# Nanobody mutations at the interface with ribosomal protein L18e

The target was archaeal 50S ribosomal protein L18e.

Target sequence: MKEKKENKNSKSAFWERAFSLLQKPRRSKKGMNLSRLSSITKEGDTVLVTDKLLGSGKMTHKLTIACDRFSASASALLKKAGCKVQSIAQLRKENPKGTGVMLVK

Starting nanobody (both chains numbered sequentially): QVQLQESGGGLVQAGGSLRLSCAASGSISDFAYYTWYRQAPGKQREWVATMFSDGTTNYASSVEGRFTLSRDNAKNTVYLQMNSLKPEDTAVYYCNLRQDGDDYWGQGTQVTVSS

All structures and binding changes reported here were predicted computationally, not measured.

## CDR2 and the surface around target F19

The first candidate combined F52L and S53F. Binder F52 had packed against target F19, A89 and R92, while S53 had no stable contact. Predicted association was strongly disfavored relative to the starting design, which remained the incumbent. No reliable pose emerged; leucine may have covered this patch less well than a flat ring.

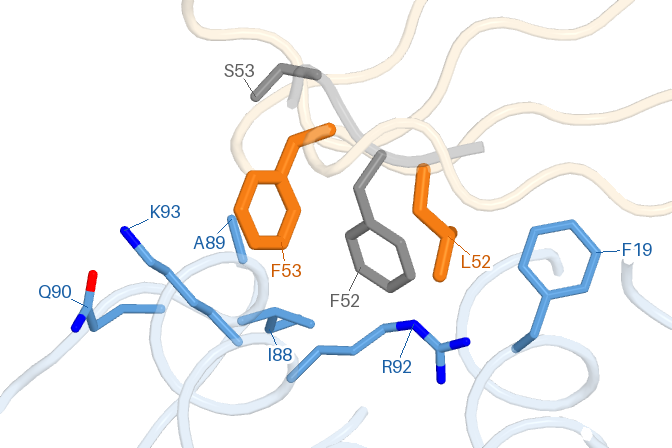
F52L and S53F near target F19, A89 and R92, with old side chains in gray, new ones in orange and target residues in blue. The close-ups each come from a single predicted structure, whose polar contacts are dashed; the description keeps to bonds found in a majority of the models.

F52I replaced the same ring, alongside D100Y in CDR3, where the aspartate grazed target D68 and R69. For predicted binding, the pair was highly detrimental. The complex was unresolved, consistent with a need for the ring, although the bulky tyrosine could also have interfered.

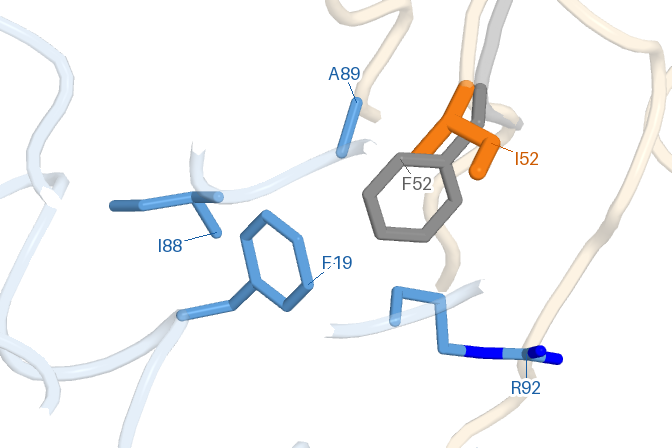
F52I laid onto the earlier pose, with target F19, I88, A89 and R92.

N58I and D102E altered a CDR2 hydrogen bond donor or acceptor paired with target R92 and a CDR3 residue salt-bridged to target R26. Binding was predicted to improve, and this candidate became the incumbent. I58 packed against target W15 and F19, whereas E102 had no lasting contact. Burying nonpolar surface against two aromatic rings plausibly outweighed the lost polar interactions.

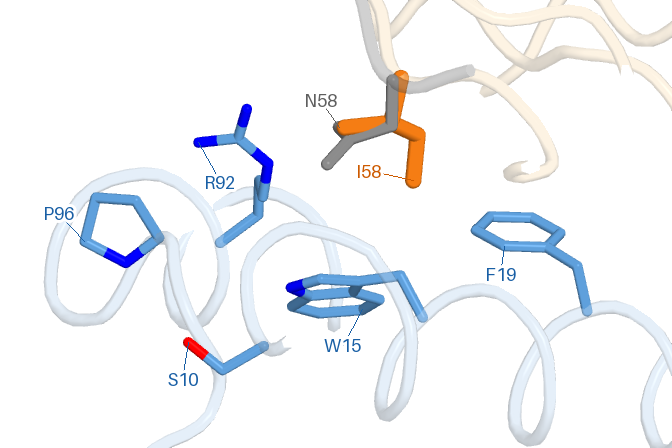
N58I with target W15, F19 and R92.

## CDR1 and the neighboring loop positions

Y33R changed a CDR1 tyrosine that packed against target F19, D68 and I88 and hydrogen-bonded to D68; the accompanying T57S changed a CDR2 residue without steady contacts. Introducing them brought a steep decline in predicted binding. The binder could not be placed reliably, suggesting that a charge complementary to D68 was no substitute for the phenol ring.

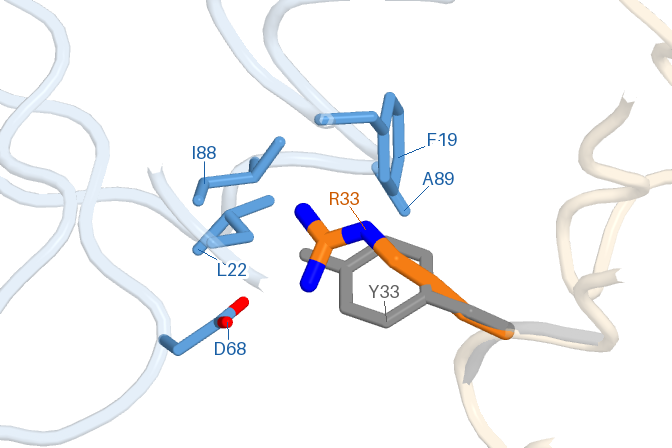
Y33R laid onto the earlier pose, with target F19, D68 and I88.

A32Y enlarged a noncontacting CDR1 residue, and I58N reverted the isoleucine lying against target W15 and F19. The modelled result was a large loss of binding, with no dependable pose. Because asparagine had been tolerated in the starting design, the added bulk beside binder Y33 may have contributed.

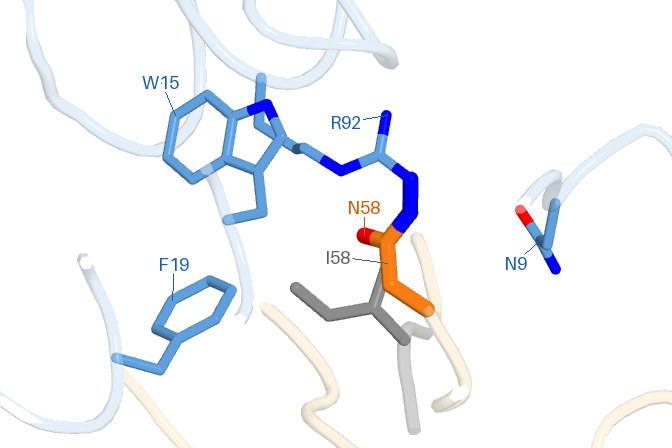
I58N with target W15, F19 and R92.

Y33T and I58R replaced two side chains that both touched target F19. With these mutations, binding was expected to be much poorer. No convincing complex formed, perhaps because threonine was too short and arginine too polar to preserve the packing.

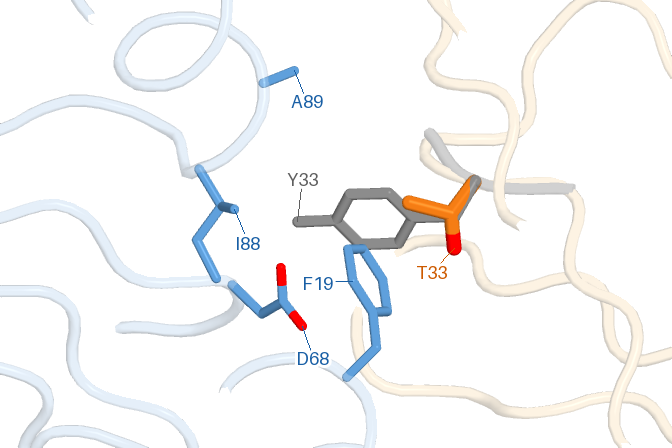
Y33T laid onto the earlier pose, with target F19, D68 and I88.

Y33T was next paired with I58N, changing the same two F19 contacts. The predicted association was heavily disfavored relative to the incumbent. The pose was again uncertain, so a smaller, neutral residue at 58 offered no rescue.

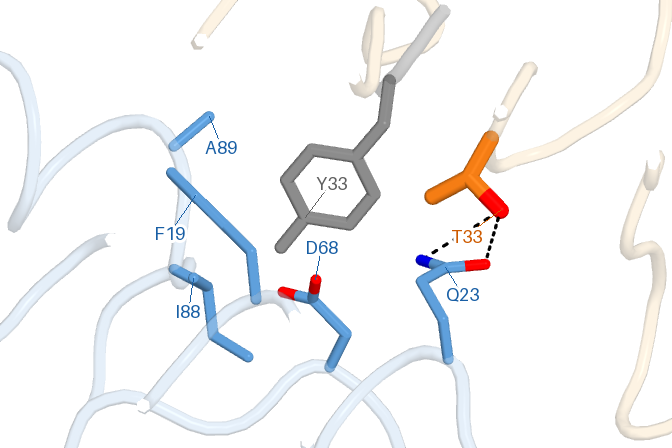
Y33T with target F19, D68 and I88.

Another candidate joined Y33T to D100Y, replacing the tyrosine bonded to target D68 and the aspartate that brushed it. The combination was computed to be severely detrimental, and no trustworthy pose resulted. A tyrosine in CDR3 apparently could not make up for the one removed from CDR1.

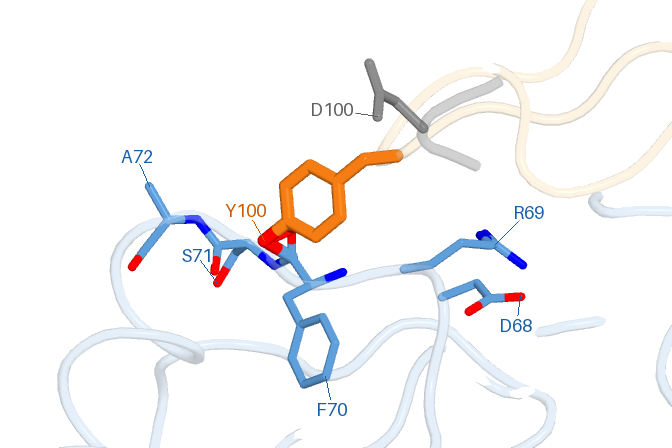
D100Y with target D68, R69 and F70.

## CDR3 and the rim around target D68 and R92

D100V and E102F exchanged two CDR3 acids, the first marginally touching target D68 and the second lacking stable contacts. Predicted binding was essentially unchanged, and the incumbent was retained. V100 packed against D68, F102 found no steady partner, and binder F52 lost contact with target A89. The small gain and loss may have cancelled.

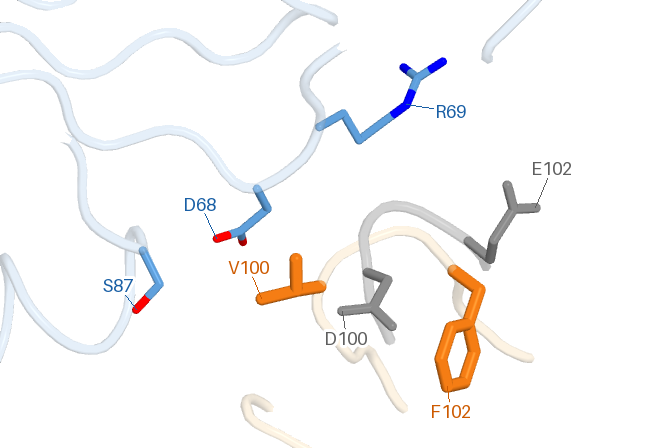
D100V and E102F with target D68, R69 and S87.

Y33Q and F52Y changed the binder rings that contacted target D68 and R92, respectively, and shared F19. Together they produced a sharp fall in predicted binding. Without a reliable pose, the cost of losing the ring at 33 could not be separated from that of adding a hydroxyl at 52.

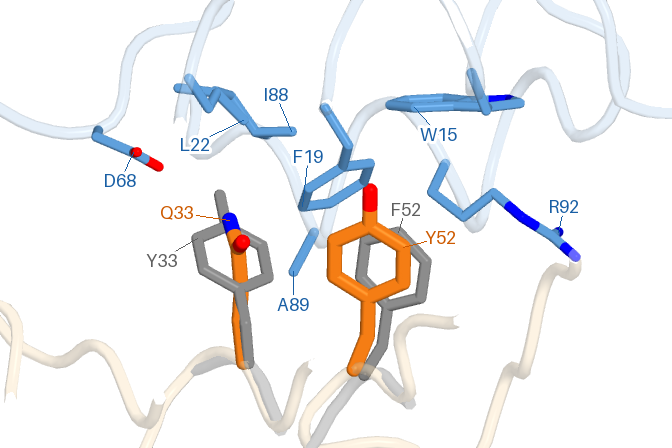
F52Y and Y33Q laid onto the earlier pose, with target F19, D68, I88 and R92.

T56Y in CDR2 and D100P in CDR3 replaced residues that only skimmed target R92 and D68, respectively. The result was a large predicted improvement, making this candidate the incumbent. Y56 packed against R92 and P100 against D68; binder D54 gained a salt bridge to R92, while binder R98 lost one to D68. An aromatic face suits arginine, and proline may have stiffened the loop, but neither mutation was tested alone.

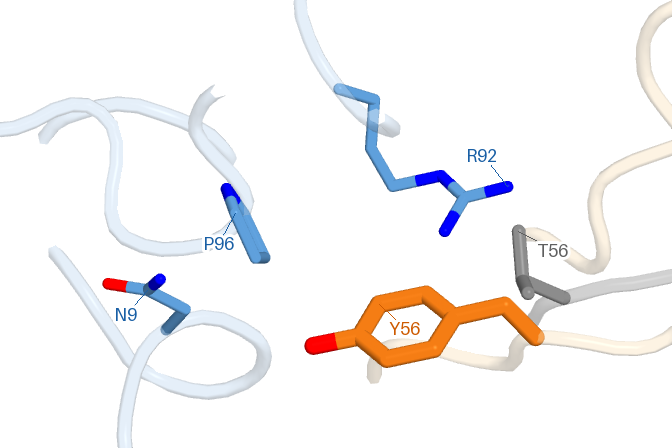
T56Y with target N9, R92 and P96.

## The central aromatic patch

Y33I and F52I put branched aliphatic residues in place of two rings, which together contacted target F19, D68, I88, A89 and R92. Binding was expected to be far poorer. The complex was unresolved, suggesting that hydrophobicity alone could not replace their shape or the hydrogen bond to D68.

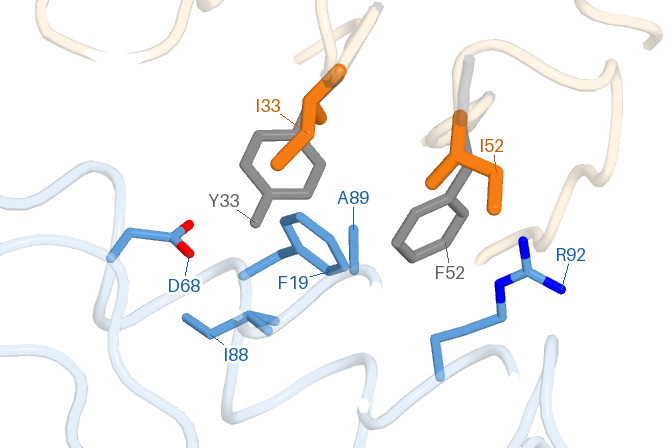
F52I and Y33I laid onto the earlier pose, with target F19, D68, I88 and R92.

T50Y enlarged a CDR2 residue packed against target F19, while Y59F removed a hydroxyl from one with no steady contact. Modelled association was strongly disfavored relative to the incumbent. No credible pose was found; tyrosine may have been too large for the space beside F19.

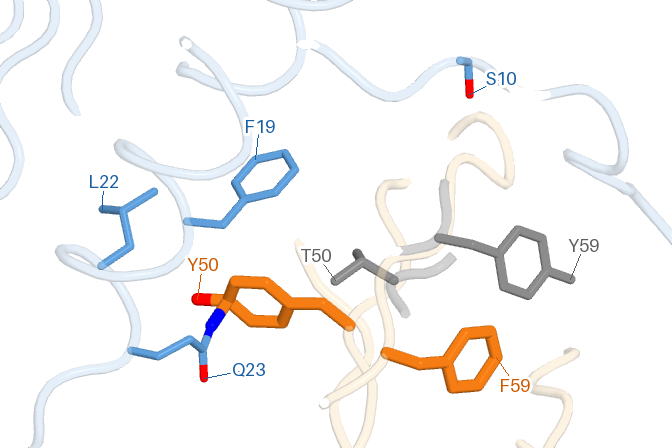
T50Y and Y59F with target S10, F19, L22 and Q23.

D30S changed a noncontacting CDR1 residue, and I58Y changed the side chain resting on target W15 and F19. The pair was predicted to be beneficial and was carried forward. In a shifted pose, Y58 packed against target S10, S12, W15, F19, R92 and P96 and hydrogen-bonded to the P96 backbone. Binder Y56 reached target K8 and S10, and binder T57 formed a backbone hydrogen bond with S10, although Y33 left F19. Since S30 still touched nothing steadily, the broader reach of Y58 was the likelier, though unisolated, explanation.

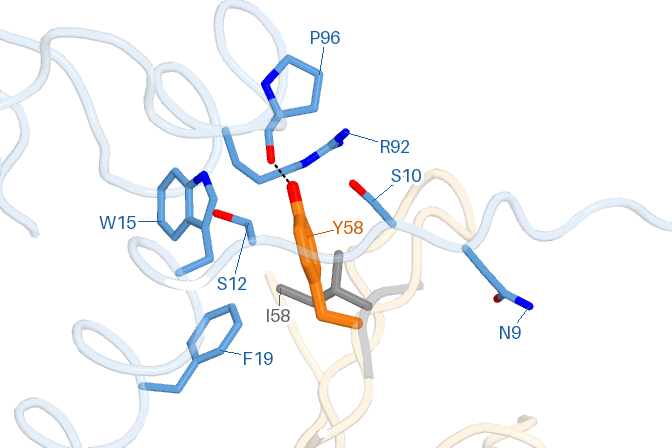
I58Y with target S10, S12, W15, F19, R92 and P96.

## CDR2 and the target's N-terminal strand

Y33N replaced the tyrosine hydrogen-bonded to target D68, and Y56T reverted the one packed against target K8, S10, R92 and P96. Predicted binding was greatly weakened relative to the incumbent. The pose was indeterminate, plausibly because both shorter side chains fell short of their partners.

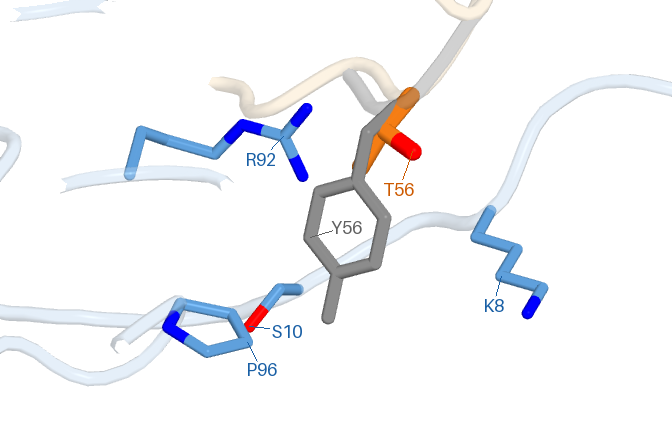
Y56T laid onto the earlier pose, with target K8, S10, R92 and P96.

Y56N altered the same CDR2 ring, together with G101D at a CDR3 residue whose backbone bonded to that of target D68. Their introduction led to a decline in modelled binding. N56 kept only K8 and R92, while D101 preserved the backbone bond. Binder Y58 lost its packing on target P96, and binder W105 lost target Q23. Reduced coverage probably mattered, as might a new negative charge near D68.

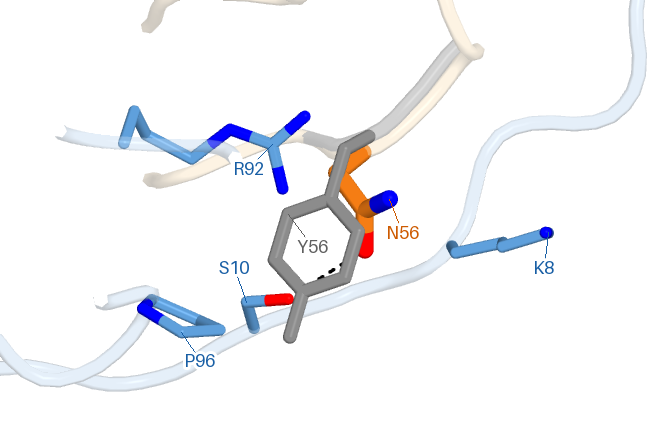
Y56N with target K8, S10, R92 and P96.

Y58F deleted the hydroxyl of the tyrosine bonded to the target P96 backbone, and R98T shortened a CDR3 arginine that packed against target L22 and bonded to its backbone. The predicted consequence was a major loss of binding. No reliable pose remained, and the loss of either hydrogen bond could have contributed.

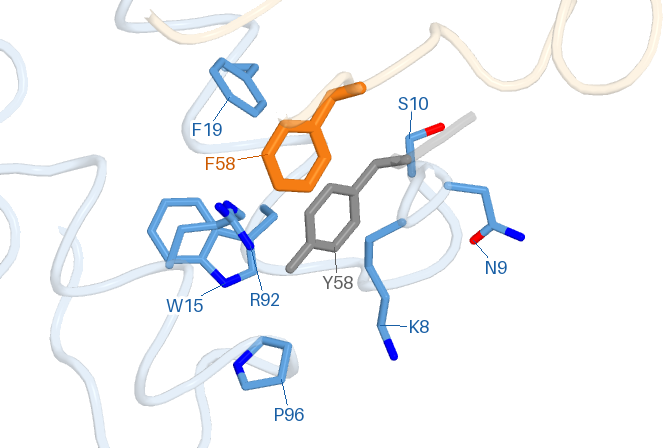
Y58F with target S10, W15, F19, R92 and P96.

Y33K and Y59L replaced tyrosines that hydrogen-bonded to target D68 and packed against target N9, respectively. Binding was likely to be much poorer, according to the prediction. The binder had no settled placement; like arginine, lysine apparently could not stand in for Y33, though Y59L may have shared the cost.

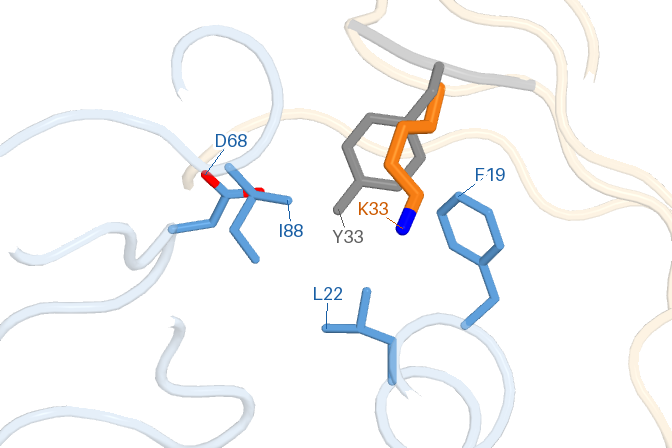
Y33K laid onto the earlier pose, with target F19, D68 and I88.

Y56T and P100D reverted the ring spanning target K8, S10, R92 and P96 and the proline against target D68. Predicted association was disfavored relative to the incumbent. T56 hydrogen-bonded to R92, and D100 scarcely touched D68. Binder G55, T57 and Y59 gained contacts with target N7 or K8, but binder Y58 lost its P96 packing and R98 released target L22. The new strand contacts apparently did not repay these losses. That a pose survived here suggests Y33N had added to the earlier cost of Y56T.

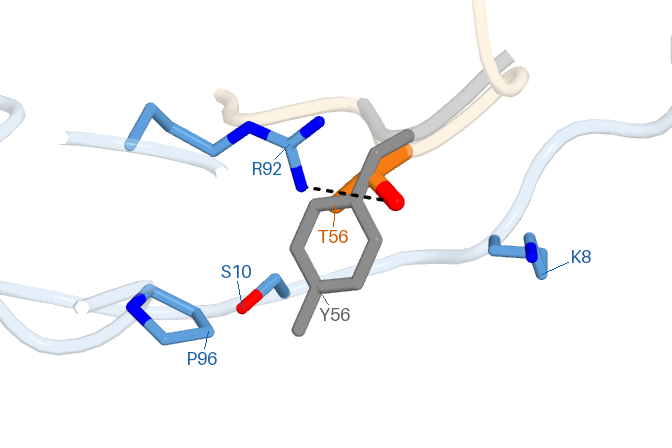
Y56T with target K8, S10, R92 and P96.

## Preferences of the interface

The best design carried D30S, T56Y, N58Y, D100P and D102E. It had a confidently modelled interface and was predicted to bind far better than the starting nanobody.

Its sequence was: QVQLQESGGGLVQAGGSLRLSCAASGSISSFAYYTWYRQAPGKQREWVATMFSDGYTYYASSVEGRFTLSRDNAKNTVYLQMNSLKPEDTAVYYCNLRQPGEDYWGQGTQVTVSS

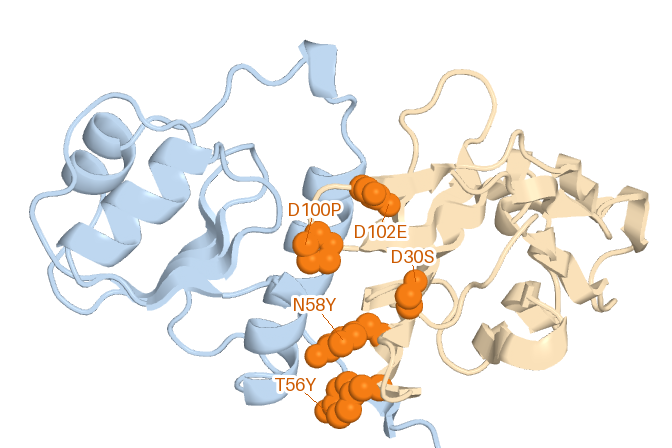
The final complex, with the target in pale blue, the binder in pale orange and the mutated side chains as orange spheres.

The predictions favored aromatic coverage of the target's W15, F19, R92 and P96 surface. Binder F52 supplied nonpolar packing, Y56 spanned K8, S10, R92 and P96, and Y58 combined broad packing with a backbone hydrogen bond. Binder Y33 reached target D68, and every candidate replacing it fared far worse, although each carried a second mutation.

Around these rings, the favored design kept a small T50 beside target F19, a compact P100 and uncharged G101 near D68, and a long R98 reaching L22. Binder D54, E64 and D103 formed salt bridges with target R92, K11 and R26, respectively, while binder Y37, R45, W47 and W105 lined the target helix from E16 to Q23. Position 102 tolerated either glutamate or phenylalanine. The predictions argued against replacing the rings at 33, 52, 56 and 58, adding bulk at 50, or trading Y33 for a positive charge merely because its partner was acidic.